# Nanobody substitutions against a BsuPI domain-containing protein

The target is the intracellular proteinase inhibitor BsuPI domain-containing protein from Micrococcaceae.

Target sequence: MTVAAETDEKAYGPDEDPVLSLVVRNEGTEPCTVNVGTSQMEFVLTRADERVFSSIDCQQSSQDLQRTIAPGGEERATFEWSRKRSVPGCTPVDQDPAAGGYTLTTRLGARSSDPVEFTLQ

Starting nanobody, numbered sequentially rather than by an antibody scheme: QVQLVESGGGLVQAGGSLRLSCAASGITSGINEMAWYRQDPGKQRALVARIYVKDSTDYDDSVKGRFTISRDNAKNTVHLQMNSLKPEDTAVYYCNALDILRGADYWGQGTQVTVSS

Co-folded model of the target and the binder:
């Protein structure tokens, strides 16, 4: 089982919101049952080593969801980021994300993706 | 609170068509994707179709070319157009929504689709 991160574009203009994906792939030869619920997911955005956003910062509850993924199959979750910053504990943040280079990392349970880079304009 | 209400199920002859609708209420700007699942008697729920935030879609192979998922974002309504129905499509169909920011996976109560041969 592997976890990947994807974005729908590599660069986004001021009026474009990035679409972020968490992808879980079964690259083995046997069916694999895994919890793909929101209790296991995290989308993290960083800029110059600063955490800008996490999907779990404002999460007040979460769900478990067991899925069996066939060999060569995948499961996906897709998130349109509104270009708003977040912090742990969900304290409001007034500053919008600055223009520049960003990194997406996704996690499912103990598995993390390789980082994926994109640019906000 | 988010609520999902399915409609449009019923009895139809093989080869016929049905259109399911799922109206979502109580939604803020957090719903990331919506889907239709179905459950055969004695089996687990299985994905039928999913629609993502920019209207890209994903279908189970058994329904490709026959079913179409679509979304009306102005009304927070998702539809499943089911054409060329087969007896094996008989199931309870559930609407599903994923809200990553709230950490929630919402389900409707289901609507019965019965396809007679």
């Amino acid at each position: 089982m592997t976890v990947a991160a994807e974005t729908d574009e590599k660069a986004y203009g001021p009026d474009e919101d990035p679409v972020l994906s968490l992808v879980v792939r079964n690259e083995g030869t046997e069916p694999c049952t895994v919890n793909v619920g929101t209790s296991q997911m995290e989308f993290v955005l960083t800029r110059a080593d600063e955490r800008v956003f996490s999907s779990i910062d404002c999460q007040q509850s979460s769900q478990d969801l067991q899925r069996t993924i066939a060999p060569g199959g995948e499961e996906r979750a897709t998130f349109e980021w509104s270009r708003k910053r977040s912090v742990p504990g969900c304290t409001p943040v007034d500053q919008d994300p600055a223009a520049g280079g960003y990194t997406l990392t996704t996690r499912l349970g103990a598995r993390s993706s390789d980082p994926v880079e994109f640019t906000l304009q | 609170q988010v609520q999902l209400v399915e409609s449009g199920g019923g009895l139809v002859q093989a080869g016929g068509s049905l259109r399911l609708s799922c109206a979502a209420s109580g939604i803020t700007s957090g719903i990331n994707e919506m889907a239709w699942y179905r459950q055969d008697p004695g089996k687990q729920r299985a994905l039928v179709a999913r629609i993502y935030v920019k209207d890209s879609t994903d279908y189970d192979d058994s329904v490709k070319g026959r079913f179409t998922i679509s979304r009306d974002n102005a009304k927070n309504t998702v539809h499943l157009q089911m054409n060329s129905l087969k007896p094996e499509d008989t199931a309870v169909y559930y609407c599903n929504a994923l809200d990553i920011l709230r950490g929630a996976d919402y389900w409707g109560q289901g609507t019965q689709v019965t396809v007679s041969s």

All structures and outcomes here are computer predictions, with binding judged by a model's score for the interface and never measured.

## 1. What happens with glycine in place of Val53?

In the starting nanobody, which is the first template, Val53 of CDR2 rests against the target's Val19 and Glu80. The variant scores far below the template. It cannot be placed reliably on the target, but losing a nonpolar side chain and loosening the loop are both plausible costs.

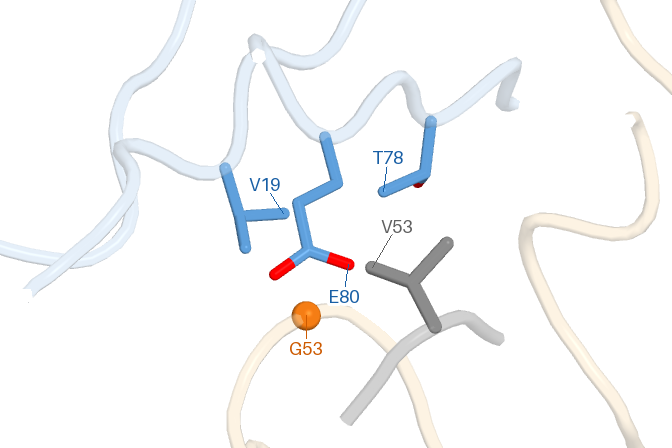
Glycine in place of Val53 near target Val19, Thr78 and Glu80, with the old side chain gray, the new residue orange and the target's residues blue. These views use one predicted model apiece and draw its polar contacts as dashes; the text counts only contacts that most of the models share.

## 2. How does valine in place of Ile100 fare?

Ile100 in CDR3 touches the target's Phe43 and Phe79, and its backbone hydrogen-bonds to target Gln59. Predicted affinity decreases. Valine keeps these contacts, but backbone bonds from binder Leu101 to target Gln59 and from binder Gly103 to target Ser62 disappear. A side chain one carbon shorter may seat the loop less snugly.

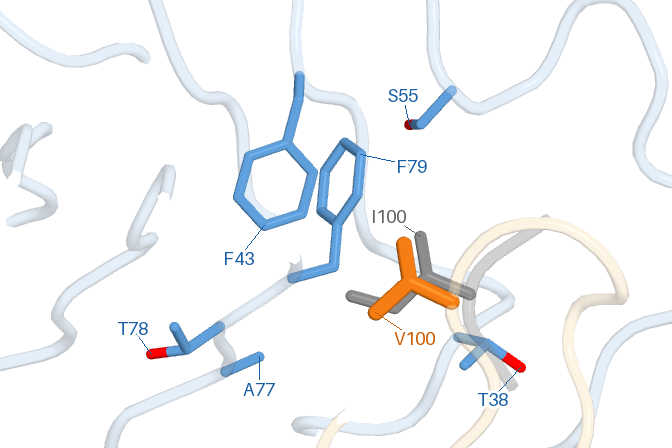
Valine in place of Ile100, beside target Phe43, Ala77 and Phe79.

## 3. What does threonine in place of Arg102 do?

Arg102 in CDR3 bonds to the target's Ser61 through its backbone. The substitution is predicted to destabilize the complex. No dependable structure emerges, though threonine, which branches close to the main chain, may suit this bend of the loop poorly.

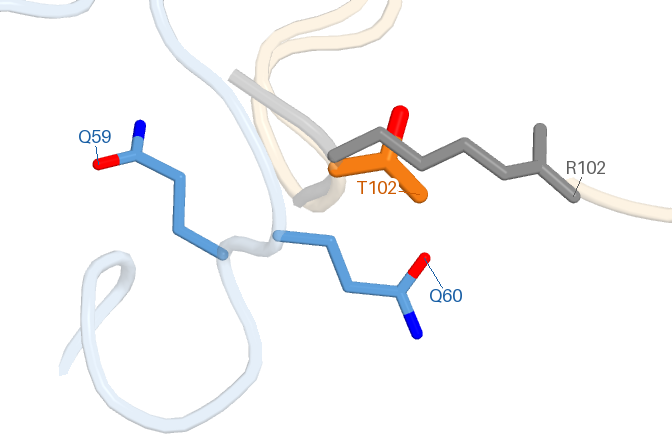
Threonine in place of Arg102, near target Gln59 and Gln60.

## 4. What about serine in place of Tyr52?

Tyr52 in CDR2 lies against Thr78 on a target strand. This variant is inferior by the score. Its position on the target is uncertain, but serine is probably too small to cover the surface that the ring does.

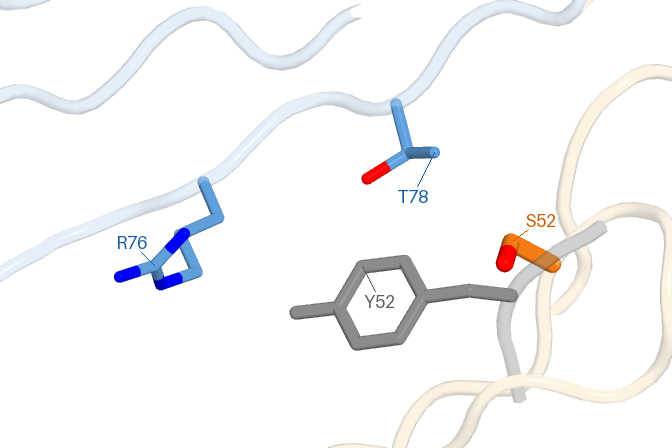
Serine in place of Tyr52, with target Arg76 and Thr78.

## 5. What follows from glutamine in place of Gly103?

The backbone of Gly103 in CDR3 hydrogen-bonds to the target's Thr38 and to the main chain of target Ser62 and Gln63. Predicted affinity decreases sharply. The model finds no convincing arrangement, perhaps because such a close backbone approach leaves no room for a side chain.

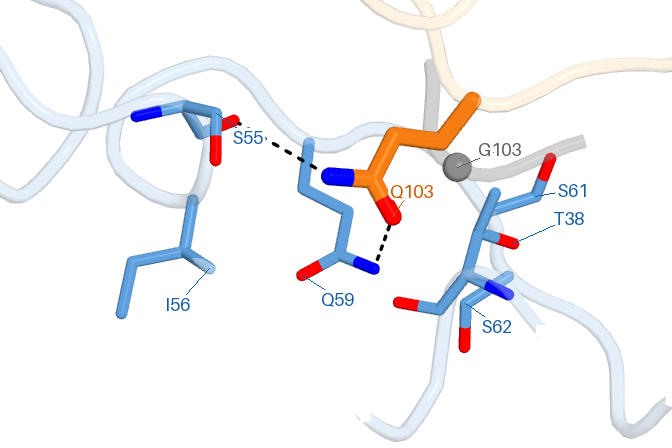
Glutamine in place of Gly103, among target Thr38, Gln59 and Ser62.

## 6. How does methionine in place of Asp105 compare?

Asp105 in CDR3 leans on the target's Gln63. The variant scores far above the template and replaces it. Methionine touches target Gly37, Gln63 and Leu65 and adds a backbone bond to Gln63. A flexible, nonpolar chain probably suits the patch around Leu65 better than a short, charged one.

Elsewhere, binder Asn32 gains a bond to target Thr78, and binder Ile100 reaches target Ala77. The binder's Tyr52 loses its packing, and its Leu101 and Gly103 give up backbone bonds to target Gln59 and Ser62.

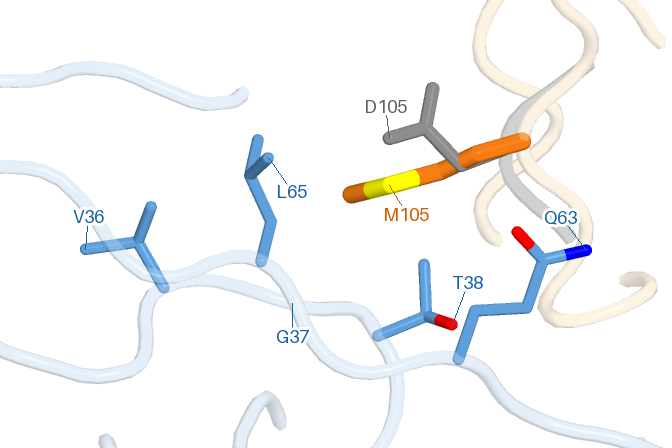
Methionine in place of Asp105, beside target Gly37, Gln63 and Leu65.

## 7. What happens with phenylalanine in place of Ile100?

In the Met105 template, Ile100 sits among the target's Phe43, Ala77 and Phe79. The substitution is predicted to destabilize the complex severely. There is no trustworthy pose to inspect, but a rigid ring is likely too bulky for this hydrophobic site.

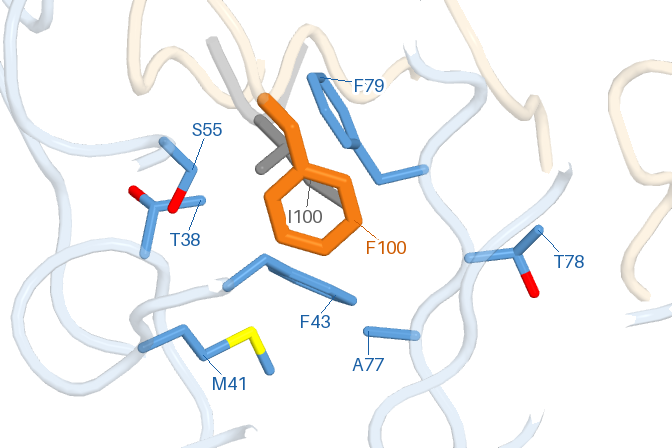
Phenylalanine in place of Ile100, with target Met41, Phe43 and Phe79.

## 8. What is the effect of lysine in place of Glu33?

Glu33 in CDR1 hydrogen-bonds to the backbone of the target's Thr78. By the score, the variant is far inferior, and it has no reliable placement. Lysine cannot accept a hydrogen bond as glutamate does, and its charge may be unwelcome near target Arg76.

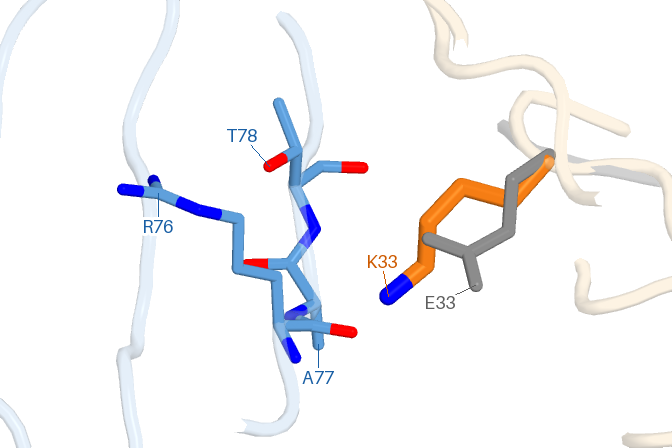
Lysine in place of Glu33, laid onto the template's pose beside target Arg76, Ala77 and Thr78.

## 9. How does asparagine in place of Arg102 fare?

Arg102 now only brushes the target loop from Gln59 to Ser61. Predicted affinity is essentially unchanged, and the template keeps arginine. Asparagine's backbone bonds to target Gln60 and Ser61, while binder Tyr52 and Ile100 gain contact with target Thr78. The long, charged side chain seems dispensable, and the added contacts bring no evident benefit.

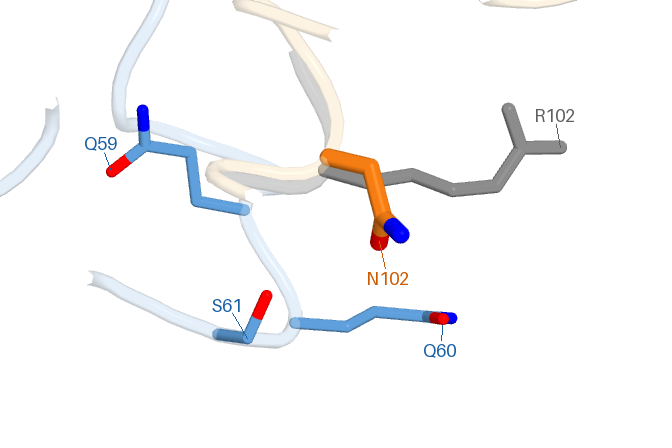
Asparagine in place of Arg102, along target Gln59, Gln60 and Ser61.

## 10. What does isoleucine in place of Val53 do?

Val53 contacts the target's Val19 and Phe79 in this template. The variant scores about level with it and is not carried forward. Isoleucine meets target Phe79 and Glu80, apparently an even trade between similarly branched nonpolar side chains.

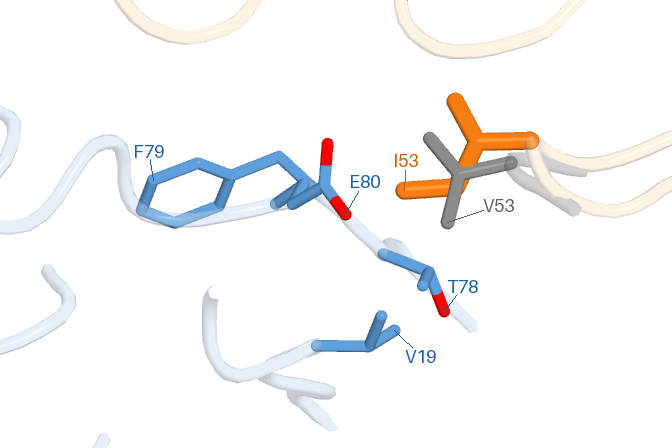
Isoleucine in place of Val53, near target Val19, Phe79 and Glu80.

## 11. What about alanine in place of Gly103?

Gly103 holds a backbone hydrogen bond to the target's Thr38. The variant scores far below the template. Alanine keeps that bond and touches target Gln59 and Ser62, but binder Asn32 loses its bond to target Thr78. These changes hardly explain so large a drop; the loop may need glycine's small size or backbone freedom.

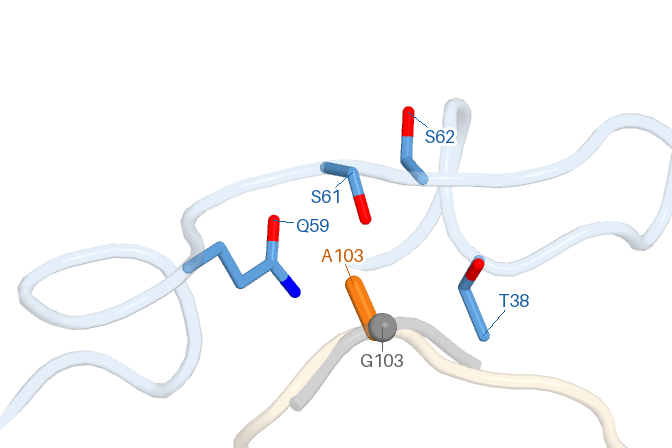
Alanine in place of Gly103, with target Thr38, Gln59 and Ser62.

## 12. How does threonine in place of Ile100 compare?

Ile100 makes nonpolar contact with the target's Phe43, Ala77 and Phe79. With threonine, predicted affinity decreases. Of that packing only Phe43 remains, though the backbone bond to target Gln59 survives. A hydroxyl likely suits this greasy site poorly, and new contacts from binder Arg50, Tyr52 and Arg102 do not make up the difference.

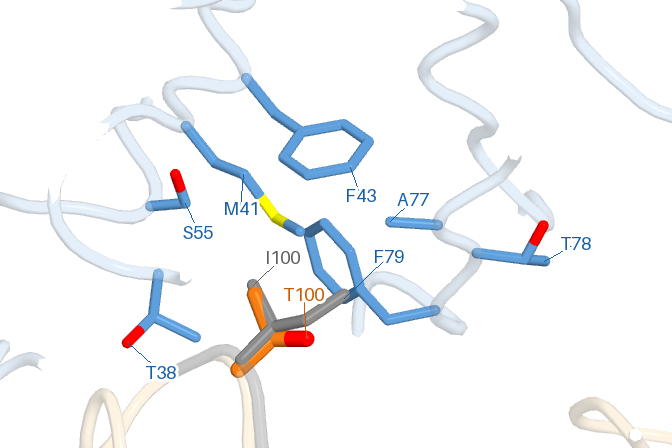
Threonine in place of Ile100, among target Phe43, Ala77 and Phe79.

## 13. What follows from phenylalanine in place of Leu98?

Leu98 in CDR3 just grazes Thr38, in a helical part of the target. The substitution is predicted to destabilize the complex. Yet the ring lies against target Thr38 and Met41, and binder Arg50 gains a bond to the backbone of target Arg76. The contacts do not explain this result.

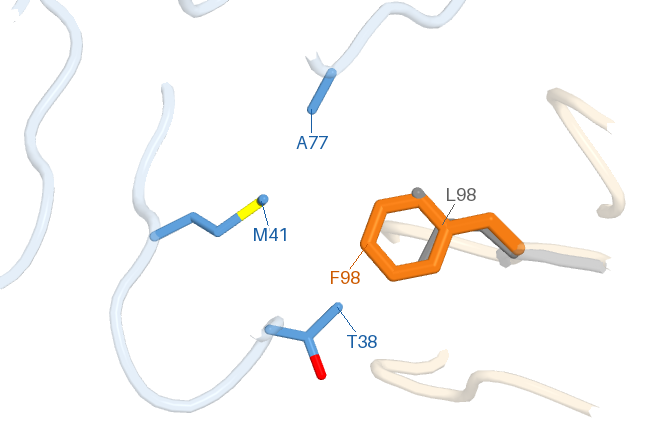
Phenylalanine in place of Leu98, beside target Thr38, Met41 and Ala77.

## 14. What happens with leucine in place of Val53?

Val53 rests on the target's Val19 and Phe79. The score marks this variant as inferior. Leucine leaves both for target Glu80, while binder Tyr52 regains target Thr78. Since isoleucine is tolerated and glycine is not, branching at the first side-chain carbon may be what fits these strands.

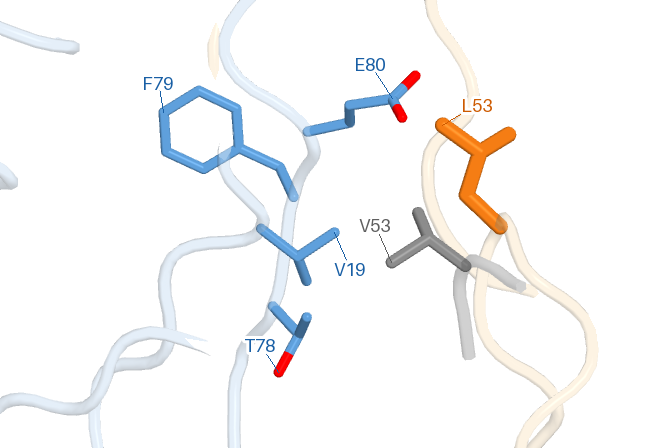
Leucine in place of Val53, with target Val19, Phe79 and Glu80.

## 15. What is the effect of glutamine in place of Glu33?

Glu33 bonds to the main chain of the target's Thr78. Predicted affinity increases, and Gln33 joins Met105 in the template. Glutamine keeps that bond and adds one to the backbone of target Arg76. Its amide both donates and accepts hydrogen bonds, which probably matches an exposed strand edge better than glutamate, an acceptor, or lysine, a donor.

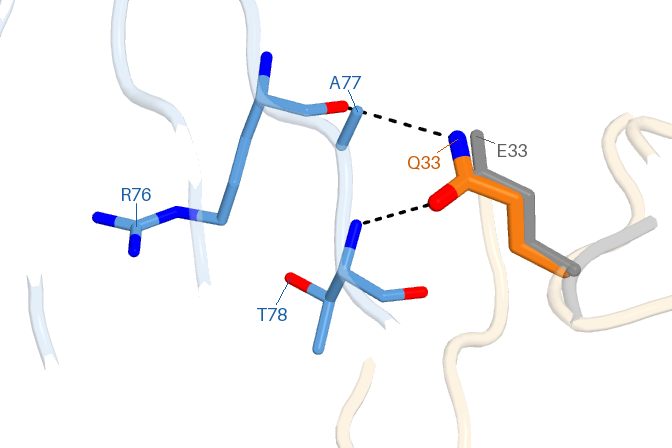
Glutamine in place of Glu33, along target Arg76, Ala77 and Thr78.

## 16. How does phenylalanine in place of Leu101 fare?

Leu101 in CDR3 touches the target's Ser55 and Phe79. The variant scores below the template. The ring meets target Cys58 and Phe79, but binder Asn32 loses its hold on target Thr78 and Phe79, and binder Met105 leaves target Gly37. The added bulk may nudge other parts of the interface out of position.

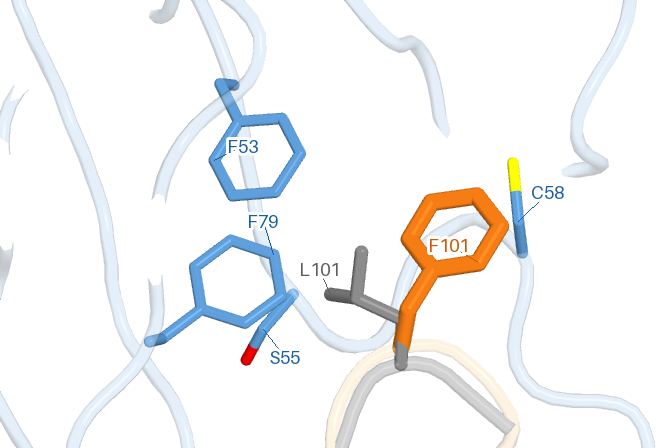
Phenylalanine in place of Leu101, near target Phe53, Ser55, Cys58 and Phe79.

## 17. What does proline in place of Gly103 do?

Gly103 still bonds through its backbone to the target's Thr38. Predicted affinity decreases steeply. Proline presses on target Thr38 and Gln59 without that bond. Binder Arg102 gains a backbone bond to target Gln59, but binder Asn32, Ile100 and Leu101 all lose contacts. As with glutamine and alanine, crowding or a restricted backbone is the likely cause, and proline also lacks an amide hydrogen to donate.

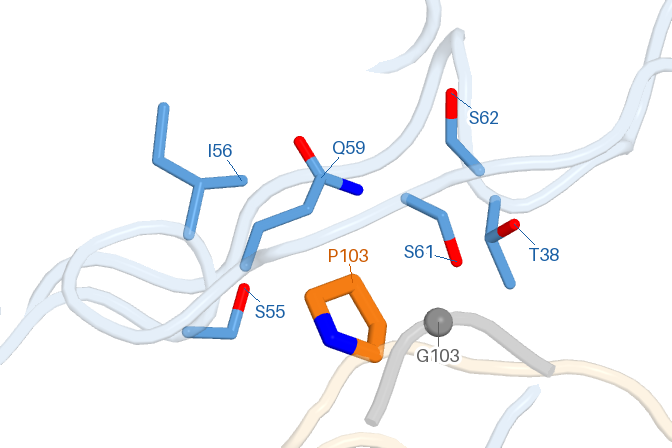
Proline in place of Gly103, among target Thr38, Ser55 and Gln59.

## 18. What about serine in place of Leu101?

Leu101 lies against the target's Ser55 and Phe79. The substitution is predicted to stabilize the complex, and the variant becomes the template. Serine still touches Phe79, binder Gly103 gains backbone bonds to target Ser55 and Gln59, and binder Leu98 reaches target Ala77. In exchange, binder Asn32 parts from target Thr78 and Phe79, and binder Ile100 loses its bond to target Gln59. A smaller residue may let CDR3 settle more favorably, consistent with the opposite result for phenylalanine.

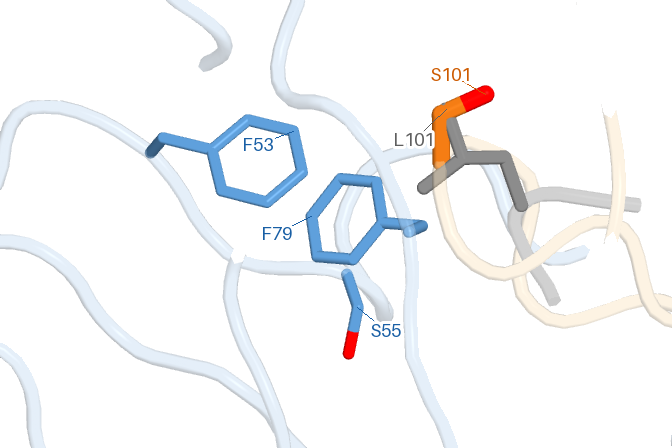
Serine in place of Leu101, beside target Phe53, Ser55 and Phe79.

## 19. How does glycine in place of Ile100 compare?

Ile100 now nestles against the target's Phe43, Ala77, Thr78 and Phe79. The variant is inferior by the score. Glycine only skims target Phe53, Ser55 and Phe79. Binder Gln33 loses its bond to target Arg76, binder Ser101 leaves target Phe79, and binder Lys54 switches its salt bridge from target Glu80 to Asp8. Emptying the hydrophobic site probably removes an anchor that positions these other residues.

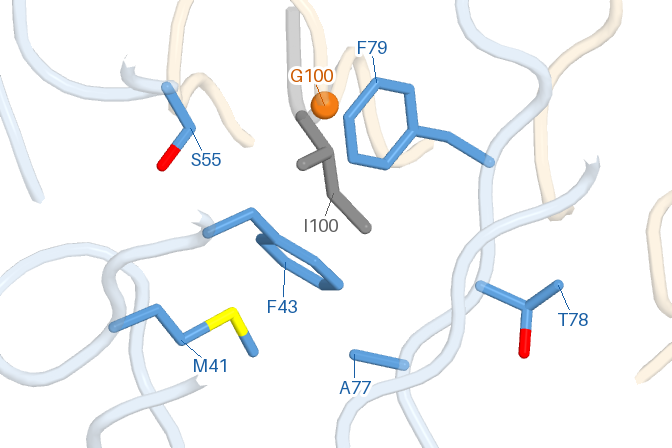
Glycine in place of Ile100, with target Phe43, Ser55, Ala77 and Phe79.

## What does this target want from a binder?

The best design overall is variant 18, with glutamine in place of Glu33, serine in place of Leu101 and methionine in place of Asp105. It scores far above the starting nanobody, and its interface is predicted with confidence.

Final sequence: QVQLVESGGGLVQAGGSLRLSCAASGITSGINQMAWYRQDPGKQRALVARIYVKDSTDYDDSVKGRFTISRDNAKNTVHLQMNSLKPEDTAVYYCNALDISRGAMYWGQGTQVTVSS

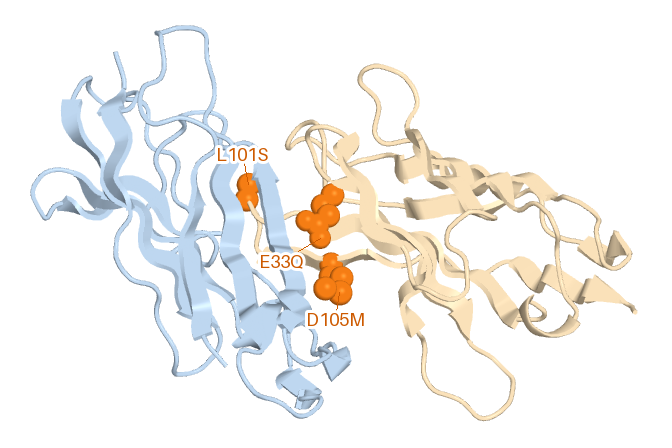
The whole final complex, with the target pale blue, the binder pale orange and the side chains that differ from the start as orange spheres.

The predictions favor nonpolar side chains of closely matched shape. At binder position 100, isoleucine fits against target Phe43, Ala77 and Phe79 better than the smaller, polar or aromatic alternatives tried. At 105, methionine is strongly preferred to aspartate and lies against target Thr38 and Leu65 in the final model. At 53, valine or isoleucine suits the surface around target Phe79.

They also favor hydrogen bonds to the target's backbone. Binder Gln33 pairs its amide with target Arg76 and Thr78, while Gly103, apparently helped by a small residue at 101, brings the CDR3 main chain up to target Ser55. Around this core, binder Arg50 and Lys54 form salt bridges with target Glu75 and Glu80, and the framework's Trp107 meets target Gln63 and Leu65, although no variant tests those positions. Position 102 accepts arginine or asparagine.

The predictions weigh most heavily against replacing the binder's Gly103, and against lysine at 33, glycine at 53 and phenylalanine at 100. They also disfavor phenylalanine at 98 or 101, leucine at 53, serine at 52 and threonine at 102. On this surface, fit appears to matter more for predicted affinity than added bulk or extra contacts.